Q: The target is a ferredoxin family protein: MSEEKLYAGIPRREIPWYPRINYELCIGCGQCYNFCPHGVYEWDEEKDRPVVVNPYECVIGCVACGKICDQDAISFPKKEEINDLIKRLREKYAHEKGGSGPGG

The starting antibody Fv, with its heavy chain (HC) and light chain (LC) each numbered sequentially, is: VH: EVQLVESGGGLVQPGGSLRLSCAASGFTFSRYFMSWVRQAPGKGLEWVSVIFNTGKTGYADSVKGRFTISRHNSKNTLYLQMNSLRAEDTAVYYCARLFPSDDVWGQGTTVTVSS VL: DIVMTQSPSFLSASVGDRVTITCRASQGDGFWVAWYQQKPGKAPKLLIYAVDKLESGVPSRFSGSGSGTEFTLTISSLQPEDFATYYCQQTDDSLQATFGQGTKLEIK

The predicted pose of the binder on its target:
């Protein structure tokens, strides 16, 4: 039975923090693939470029691969938007705990 | 089997120069970041330098301007050119592949800077 | 420059003890924190990478935790072969690496 990865009580898959690659800018240098220890990237041998395969392994708040990319080909969502989303989701999942709180 | 073997250490006088080599085998050398890490006698580990697979370099402040890291991808070899050596550069120098995980270290080569 | 400060510098413990070593970074977010074990005359060996991920072949009694500027290596039940010096290491997003000063663990 697989376990759902959580961030502060929130299913990780509901938080869209992960790198996005602009392949018009990417030159296939491999720095992002070789830097990230979390398995976010795999290498596409046919196209000789990185692919985001495990986006939800990306550490929320981490932008390191984007900072090292000399082509500025890697982007992330705005931090403020993700923080606001997390606040709403924390309230949602705090209230979905069945039968544990008072009736109102 | 993944292996790193350093060479080129020795005794050198202050102000002198020395070039270290590191022979790599068992992995696709040209794809990896490579690092030098040193350890002075009885002291802790000190990162010295990194070279990216693209050729970009980084240096610790203590060696910046004096040391030059380089690589020759077709020879699977990493280098460290050390100039203007000082007594505090005395250490065992390790060649290392530290990124992304599954670290590989050489056995180290000893550099002694002494009058 | 990031400074990594380990505590304690020395630790004496008995086989079976739970041991905790702490590392504090002077600044930054240490998304890339690793712990290394080193025995006399040997190269270091990775135990924990990416704060809390166990390296292949490392016994499960080793674990890592932490966030922000404070990180911890724990050995849940100390074994005789764990006598060594332990280093934390942070790598920032420019691949500048900084090691802590080390913690020497001695077995009583």
């Amino acid at each position: 039975m697989s376990e759902e990865k959580l961030y502060a009580g929130i299913p990780r898959r509901e938080i869209p923090w992960y790198p996005r690659i602009n392949y018009e800018l990417c030159i296939g240098c491999g720095q992002c693939y070789n830097f990230c220890p979390h398995g976010v990237y795999e290498w596409d041998e046919e196209k000789d470029r990185p692919v985001v395969v495990n986006p939800y392994e990306c550490v929320i708040g981490c932008v390191a691969c984007g900072k090292i990319c000399d082509q500025d080909a890697i982007s992330f969502p705005k931090k403020e938007e993700i923080n606001d989303l997390i606040k709403r989701l924390r309230e949602k999942y705090a209230h979905e705990k069945g039968g544990s709180g008072p009736g109102g | 089997e993944v292996q790193l073997v350093e060479s080129g250490g020795g005794l050198v006088q202050p102000g002198g120069s020395l070039r270290l080599s590191c022979a790599a085998s068992g992995f696709t050398f040209s794809r990896y970041f490579m690092s030098w890490v040193r350890q002075a006698p009885g002291k802790g580990l000190e990162w010295v330098s990194v070279i990216f697979n693209t050729g970009k370099t980084g240096y610790a402040d203590s060696v910046k301007g004096r040391f030059t890291i380089s690589r020759h991808n077709s020879k699977n070899t990493l280098y460290l050119q050390m100039n203007s050596l000082r007594a505090e550069d005395t250490a065992v120098y390790y060649c290392a592949r530290l990124f992304p995980s599954d670290d590989v270290w050489g056995q180290g080569t000893t550099v002694t800077v002494s009058s | 420059d990031i400074v990594m400060t380990q505590s304690p510098s020395f630790l004496s413990a008995s086989v079976g003890d739970r041991v905790t070593i702490t590392c504090r970074a002077s600044q930054g977010d240490g998304f890339w924190v690793a712990w290394y074990q080193q025995k006399p005359g040997k190269a270091p060996k990775l135990l924990i990478y990416a704060v809390d991920k166990l390296e292949s072949g490392v016994p499960s009694r080793f674990s890592g935790s932490g966030s922000g500027t404070e990180f911890t290596l724990t050995i849940s039940s100390l074994q005789p072969e764990d006598f060594a010096t332990y280093y934390c290491q942070q790598t920032d997003d420019s691949l500048q690496a900084t090691f802590g000063q080390g913690t020497k663990l001695e077995i009583k």

A: All structures and binding changes here are computed, not measured.

Q: What does HC p.Phe52Leu + LC p.Ala50Arg do in the first trial?

A: Predicted affinity falls sharply, and no reliable pose emerges. In the incumbent, the best design so far, HC Phe52 rests on target Gln31 and LC Ala50 on target Pro37. Leucine offers less surface, while the long, charged arginine may crowd the proline.

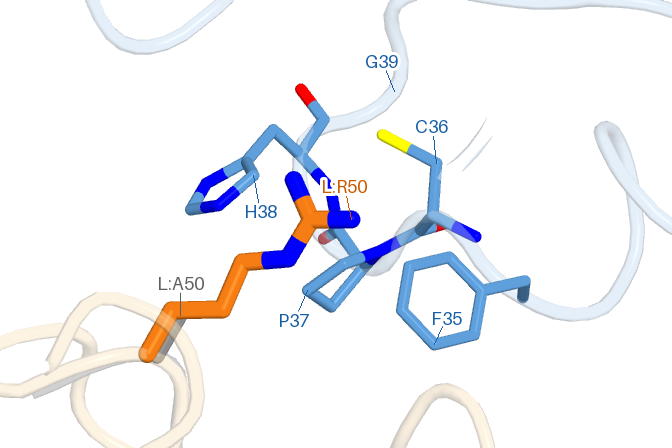
LC p.Ala50Arg overlaid on the incumbent's pose near target Pro37 and His38, with the old side chain gray, the new orange and the target blue. Dashes in these pictures mark polar contacts in a single prediction; some don't hold up in repeat predictions, and the text doesn't count them.

Q: And HC p.Pro100Gly + LC p.Leu95Asn?

A: This is a far poorer predicted binder, with no dependable placement. HC Pro100 normally meets target Asn34, and LC Leu95 target Phe35. Glycine may loosen CDR-H3, and asparagine puts a polar group where a hydrophobic one met the ring.

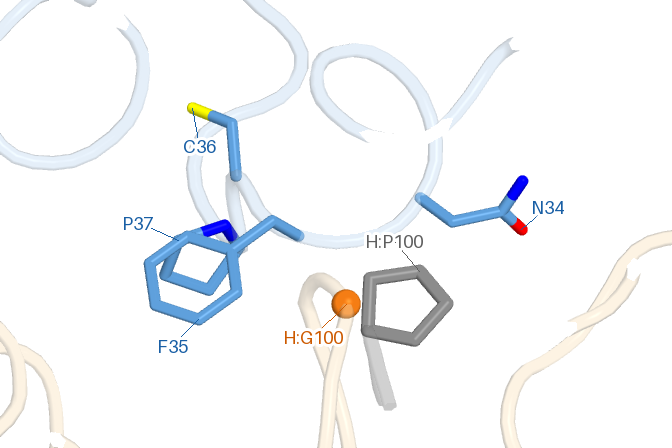
HC p.Pro100Gly beside target Asn34 to Pro37.

Q: How does HC p.Phe33Tyr + LC p.Leu95Lys fare?

A: It is predicted to be strongly deleterious, leaving the pose uncertain. HC Phe33 in CDR-H1 lies against target Gln31, Asn34 and Phe35. The changes bring a hydroxyl and a charge toward that same Phe35, where both could be costly to bury.

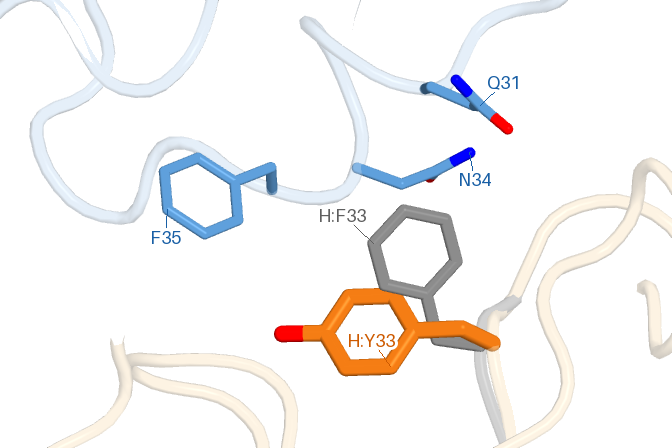
HC p.Phe33Tyr overlaid on the incumbent's pose near target Gln31, Asn34 and Phe35.

Q: What about HC p.Phe33Ser + LC p.Asp93Asn?

A: It is expected to be a much weaker binder, again without a trustworthy pose. Serine cannot replace the ring's surface. LC Asp93 touches target Ala64 and forms a salt bridge with target Lys67, which uncharged asparagine cannot do.

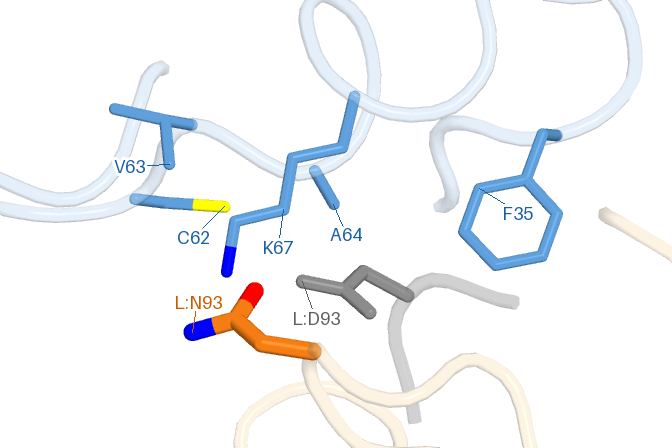
LC p.Asp93Asn near target Ala64 and Lys67.

Q: Next, HC p.Phe33Asn + LC p.Ala50His?

A: Predicted affinity falls. LC His50 still reaches target Pro37, but HC Asn33 trades broad packing for a hydrogen bond to target Gln31. HC Arg31 also loses its backbone hydrogen bond to target Asn34 and its salt bridge with target Glu45. The new polar contact apparently does not compensate.

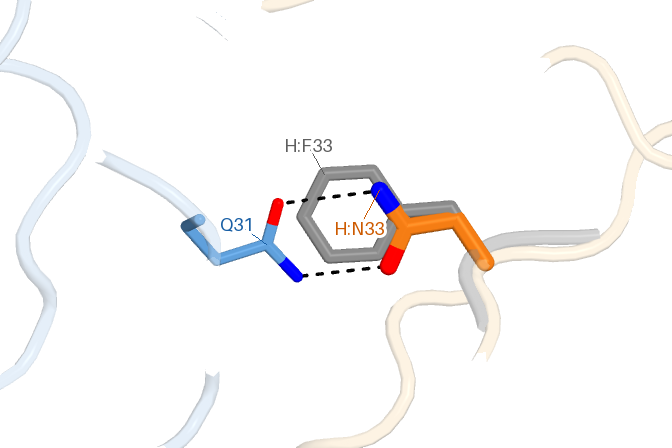
HC p.Phe33Asn near target Gln31, with the incumbent overlaid on the new pose.

Q: What follows from HC p.Arg31Asn + LC p.Asp92Gly?

A: The variant is predicted to bind more weakly. HC Asn31 gives up arginine's contacts with target Asn34, Trp43 and Glu45, and LC Gly92 loses a faint touch on target Phe35. The pose shifts, taking HC Phe33 and Phe52 off target Gln31, which suggests that arginine helps anchor the antibody.

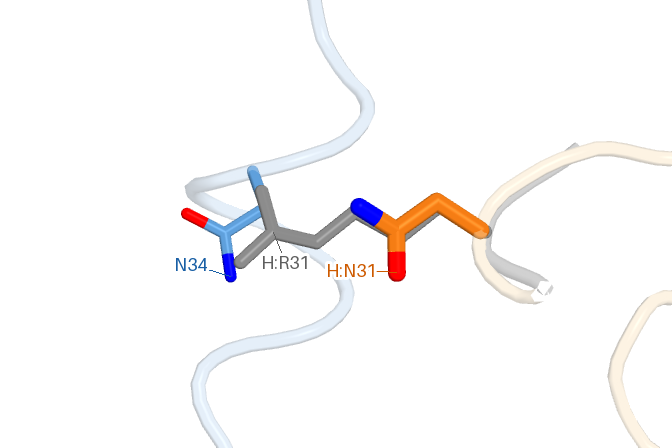
HC p.Arg31Asn near target Asn34, with the incumbent overlaid on the new pose.

Q: And HC p.Thr54His + LC p.Trp32Tyr?

A: The pair is predicted to be neutral, so the incumbent stays. HC His54 keeps target Cys29 and gains target Ile27, but loses threonine's hydrogen bond to target Gln31. LC Tyr32 lacks tryptophan's steady contact with target Phe35, Cys36 and Pro37. Either these contacts matter little or the effects offset.

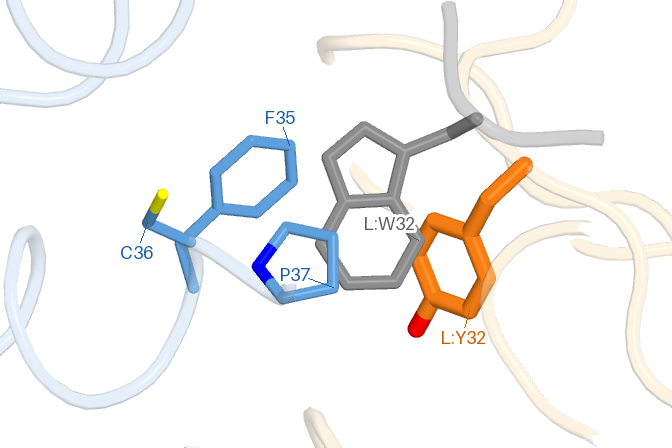
LC p.Trp32Tyr near target Phe35, Cys36 and Pro37.

Q: What happens with LC p.Phe31Tyr + LC p.Leu95Glu?

A: Predicted affinity falls steeply, and the complex cannot be placed reliably. LC Phe31 in CDR-L1 covers target Val59 and Cys62, a nonpolar patch that may not welcome a hydroxyl. Glutamate is another polar replacement for the leucine facing target Phe35.

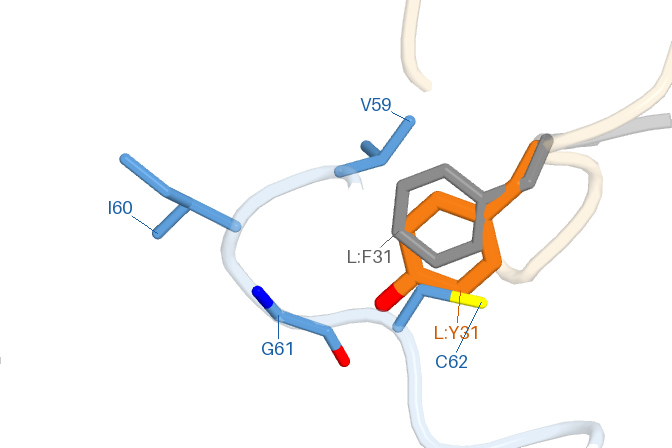
LC p.Phe31Tyr overlaid on the incumbent's pose near target Val59 to Cys62.

Q: How about HC p.Ser101Arg + LC p.Trp32Ile?

A: This is a better predicted binder and becomes the incumbent. HC Arg101 grazes target Pro37, where serine had no lasting contact. LC Ile32 keeps target Phe35 and Pro37, though not Cys36. LC Lys53 leaves target His38, while HC Phe99 settles against target Phe35. The smaller isoleucine may let the loops fit better, but neither change is tested alone.

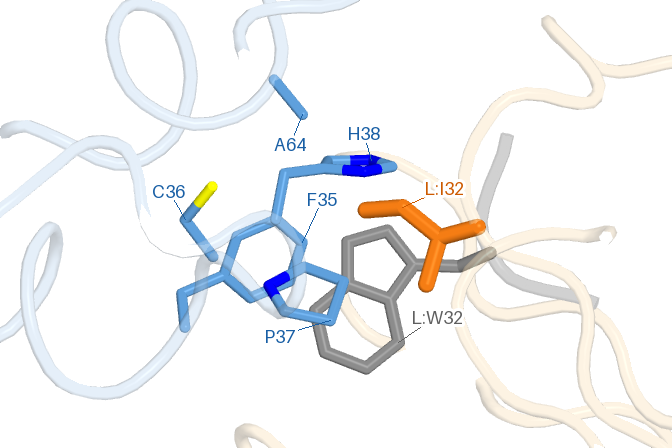
LC p.Trp32Ile near target Phe35 to His38.

Q: On that background, what does LC p.Asp93Gln + LC p.Leu95Phe do?

A: Predicted affinity is about unchanged, and neither change is kept. LC Gln93 replaces the salt bridge to target Lys67 with a hydrogen bond. LC Phe95 holds target Phe35 and adds target Ile68. Each seems to preserve its predecessor's role in CDR-L3.

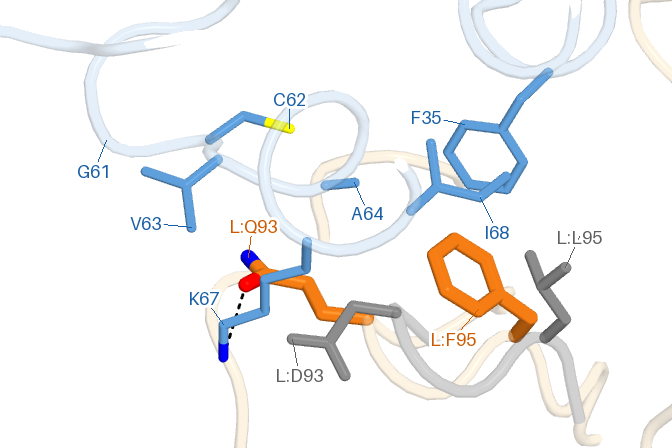
LC p.Asp93Gln + LC p.Leu95Phe near target Phe35, Ala64, Lys67 and Ile68.

Q: And HC p.Arg31Val + HC p.Phe33Tyr?

A: It is expected to be a weaker binder. HC Val31 loses the bonds to target Asn34 and Glu45, and HC Tyr33 retains only target Phe35. As with the earlier arginine replacement, the pose shifts, here pulling HC Asn53 and Thr54 off target Cys29.

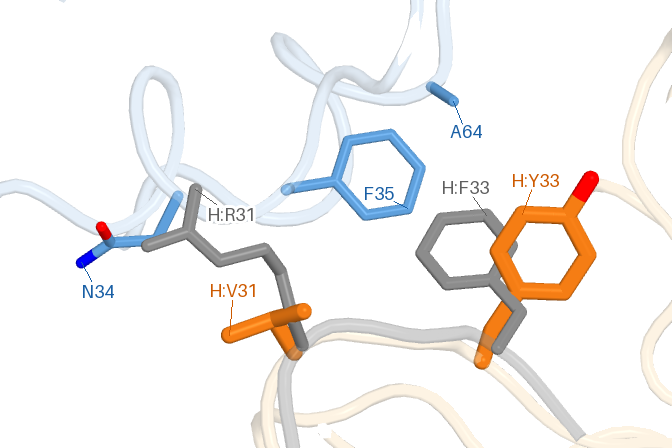
HC p.Arg31Val + HC p.Phe33Tyr near target Asn34 and Phe35, with the incumbent overlaid on the new pose.

Q: What comes of HC p.Pro100Gln + LC p.Asp93Asn?

A: The combination is predicted to be deleterious. HC Gln100 meets target Pro37 instead of Asn34, and HC Phe99 leaves target Phe35, hinting that proline shapes the loop. LC Asn93, shorter than glutamine, merely brushes target Lys67.

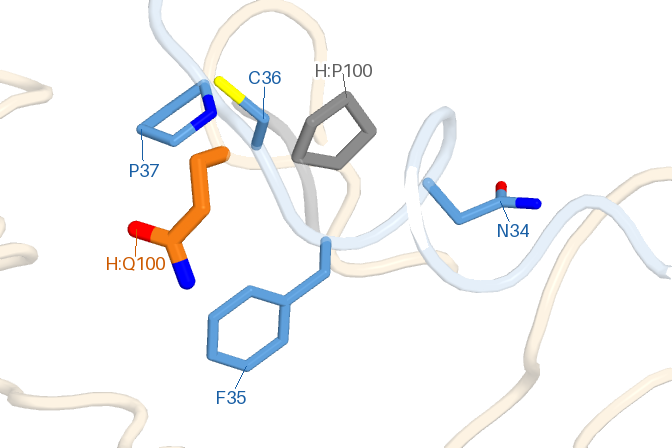
HC p.Pro100Gln beside target Asn34 to Pro37.

Q: Then HC p.Phe33Lys + LC p.Asp93Thr?

A: This is a poorer predicted binder. HC Lys33 makes a backbone hydrogen bond with target Asn34 but abandons target Gln31 and Phe35. LC Thr93 keeps target Ala64 and loses Lys67. HC Phe99 and Pro100 also slip from their partners, so the central packing appears disturbed.

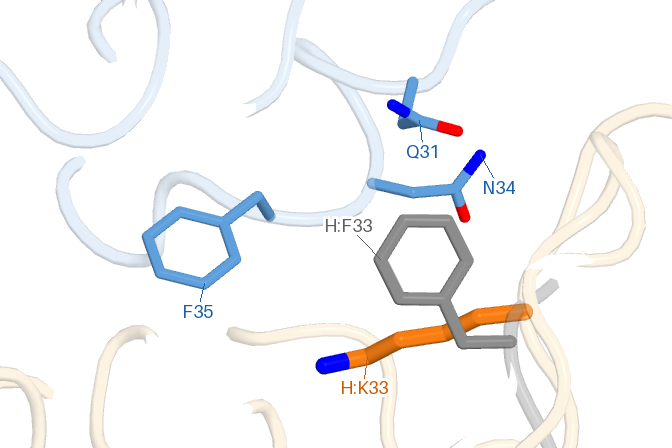
HC p.Phe33Lys near target Gln31, Asn34 and Phe35.

Q: How does HC p.Thr54Met + LC p.Ala50Met turn out?

A: It is predicted to bind far more weakly, with no credible pose. Methionine cannot reproduce HC Thr54's hydrogen bond to target Gln31, but the histidine variant lost that without evident cost. Crowding where LC Ala50 meets target Pro37 and His38 is another possible cause.

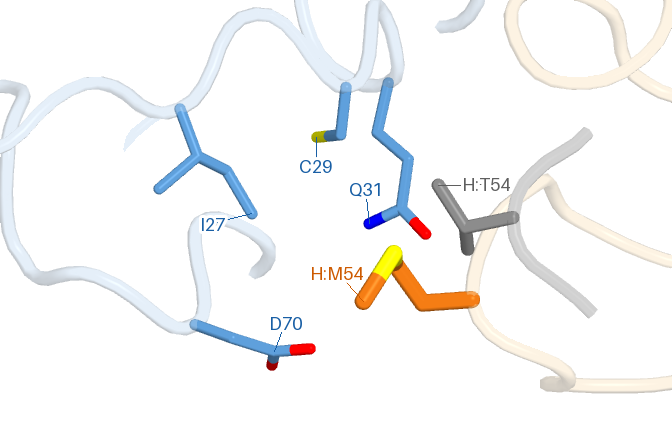
HC p.Thr54Met near target Ile27, Cys29, Gln31 and Asp70.

Q: What about HC p.Arg101Asn + LC p.Asp92Glu?

A: Predicted affinity drops. HC Asn101 loses arginine's light touch on target Pro37, and neighbouring HC Pro100 comes off target Asn34. LC Glu92 skims target Phe35 just as aspartate does, so the loss more plausibly lies in CDR-H3.

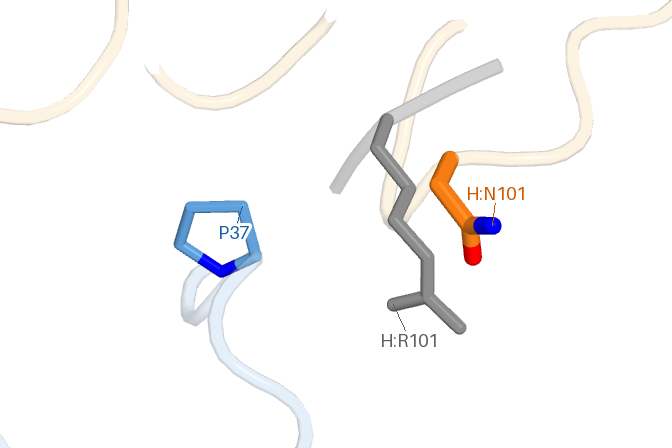
HC p.Arg101Asn near target Pro37.

Q: And HC p.Leu98Gln + LC p.Gly30Leu?

A: This is expected to be a much stronger binder and becomes the incumbent. Neither position contacts the target steadily, before or after. LC Ser94 gains target Phe35, while LC Asp93 stops packing against target Ala64 and Lys67, and HC Lys56 loses a hydrogen bond to target Ile68's backbone. These contacts do not explain so large a gain, which might come from altered loop shape.

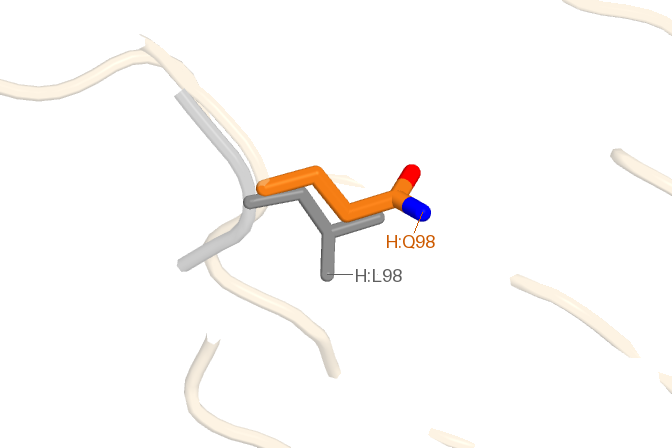
HC p.Leu98Gln, with no target residue close enough to draw.

Q: What does HC p.Phe52Val + HC p.Pro100Asn do?

A: Predicted affinity falls a long way. HC Val52 keeps target Gln31 but not Ile68, which the ring reaches in the incumbent. HC Asn100 exchanges proline's packing on target Asn34 for glancing contacts, and LC Ser94 leaves target Phe35. Gains elsewhere apparently cannot offset the looser fit.

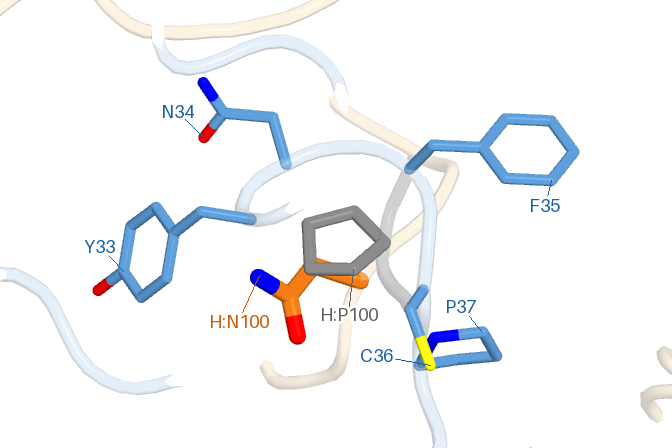
HC p.Pro100Asn beside target Tyr33 to Pro37.

Q: Which design is best overall?

A: It carries HC p.Leu98Gln + HC p.Ser101Arg + LC p.Gly30Leu + LC p.Trp32Ile, and is a far better predicted binder than the start, with a confidently modelled interface: VH: EVQLVESGGGLVQPGGSLRLSCAASGFTFSRYFMSWVRQAPGKGLEWVSVIFNTGKTGYADSVKGRFTISRHNSKNTLYLQMNSLRAEDTAVYYCARQFPRDDVWGQGTTVTVSS VL: DIVMTQSPSFLSASVGDRVTITCRASQGDLFIVAWYQQKPGKAPKLLIYAVDKLESGVPSRFSGSGSGTEFTLTISSLQPEDFATYYCQQTDDSLQATFGQGTKLEIK

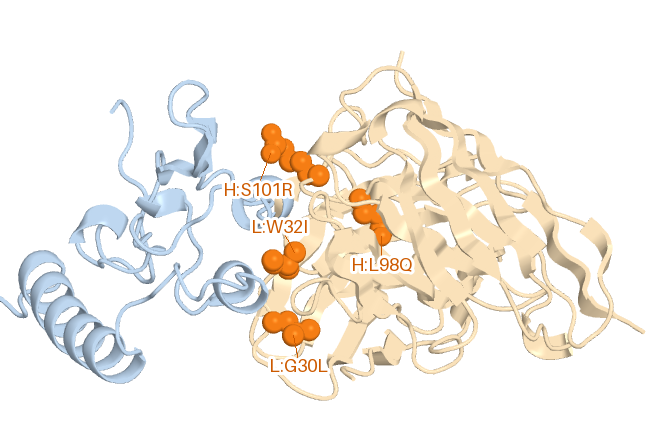
The final complex, with the target pale blue, the binder pale orange and the changed side chains as orange spheres.

Q: What does this target want from a binder?

A: Changes come in pairs, so individual preferences are inferred. The predictions favor close, largely nonpolar packing around target Gln31, Asn34, Phe35 and Pro37. That means aromatic HC Phe33, Phe52 and Phe99, rigid HC Pro100, aliphatic LC Ile32 and small LC Ala50, with LC Phe31 covering target Val59, Gly61 and Cys62.

Around this core, they favor HC Arg31 paired with target Glu45, HC Lys56 with target Asp70, and HC Asn53 and Thr54 hydrogen bonding to target Cys29's backbone and Gln31. HC Gln98, HC Arg101 and LC Leu30 are worth keeping despite little direct contact.

They disfavor polar replacements at HC Phe33 or LC Leu95, a smaller side chain at HC Phe52, a bulkier one at LC Ala50, and giving up HC Arg31 or Pro100.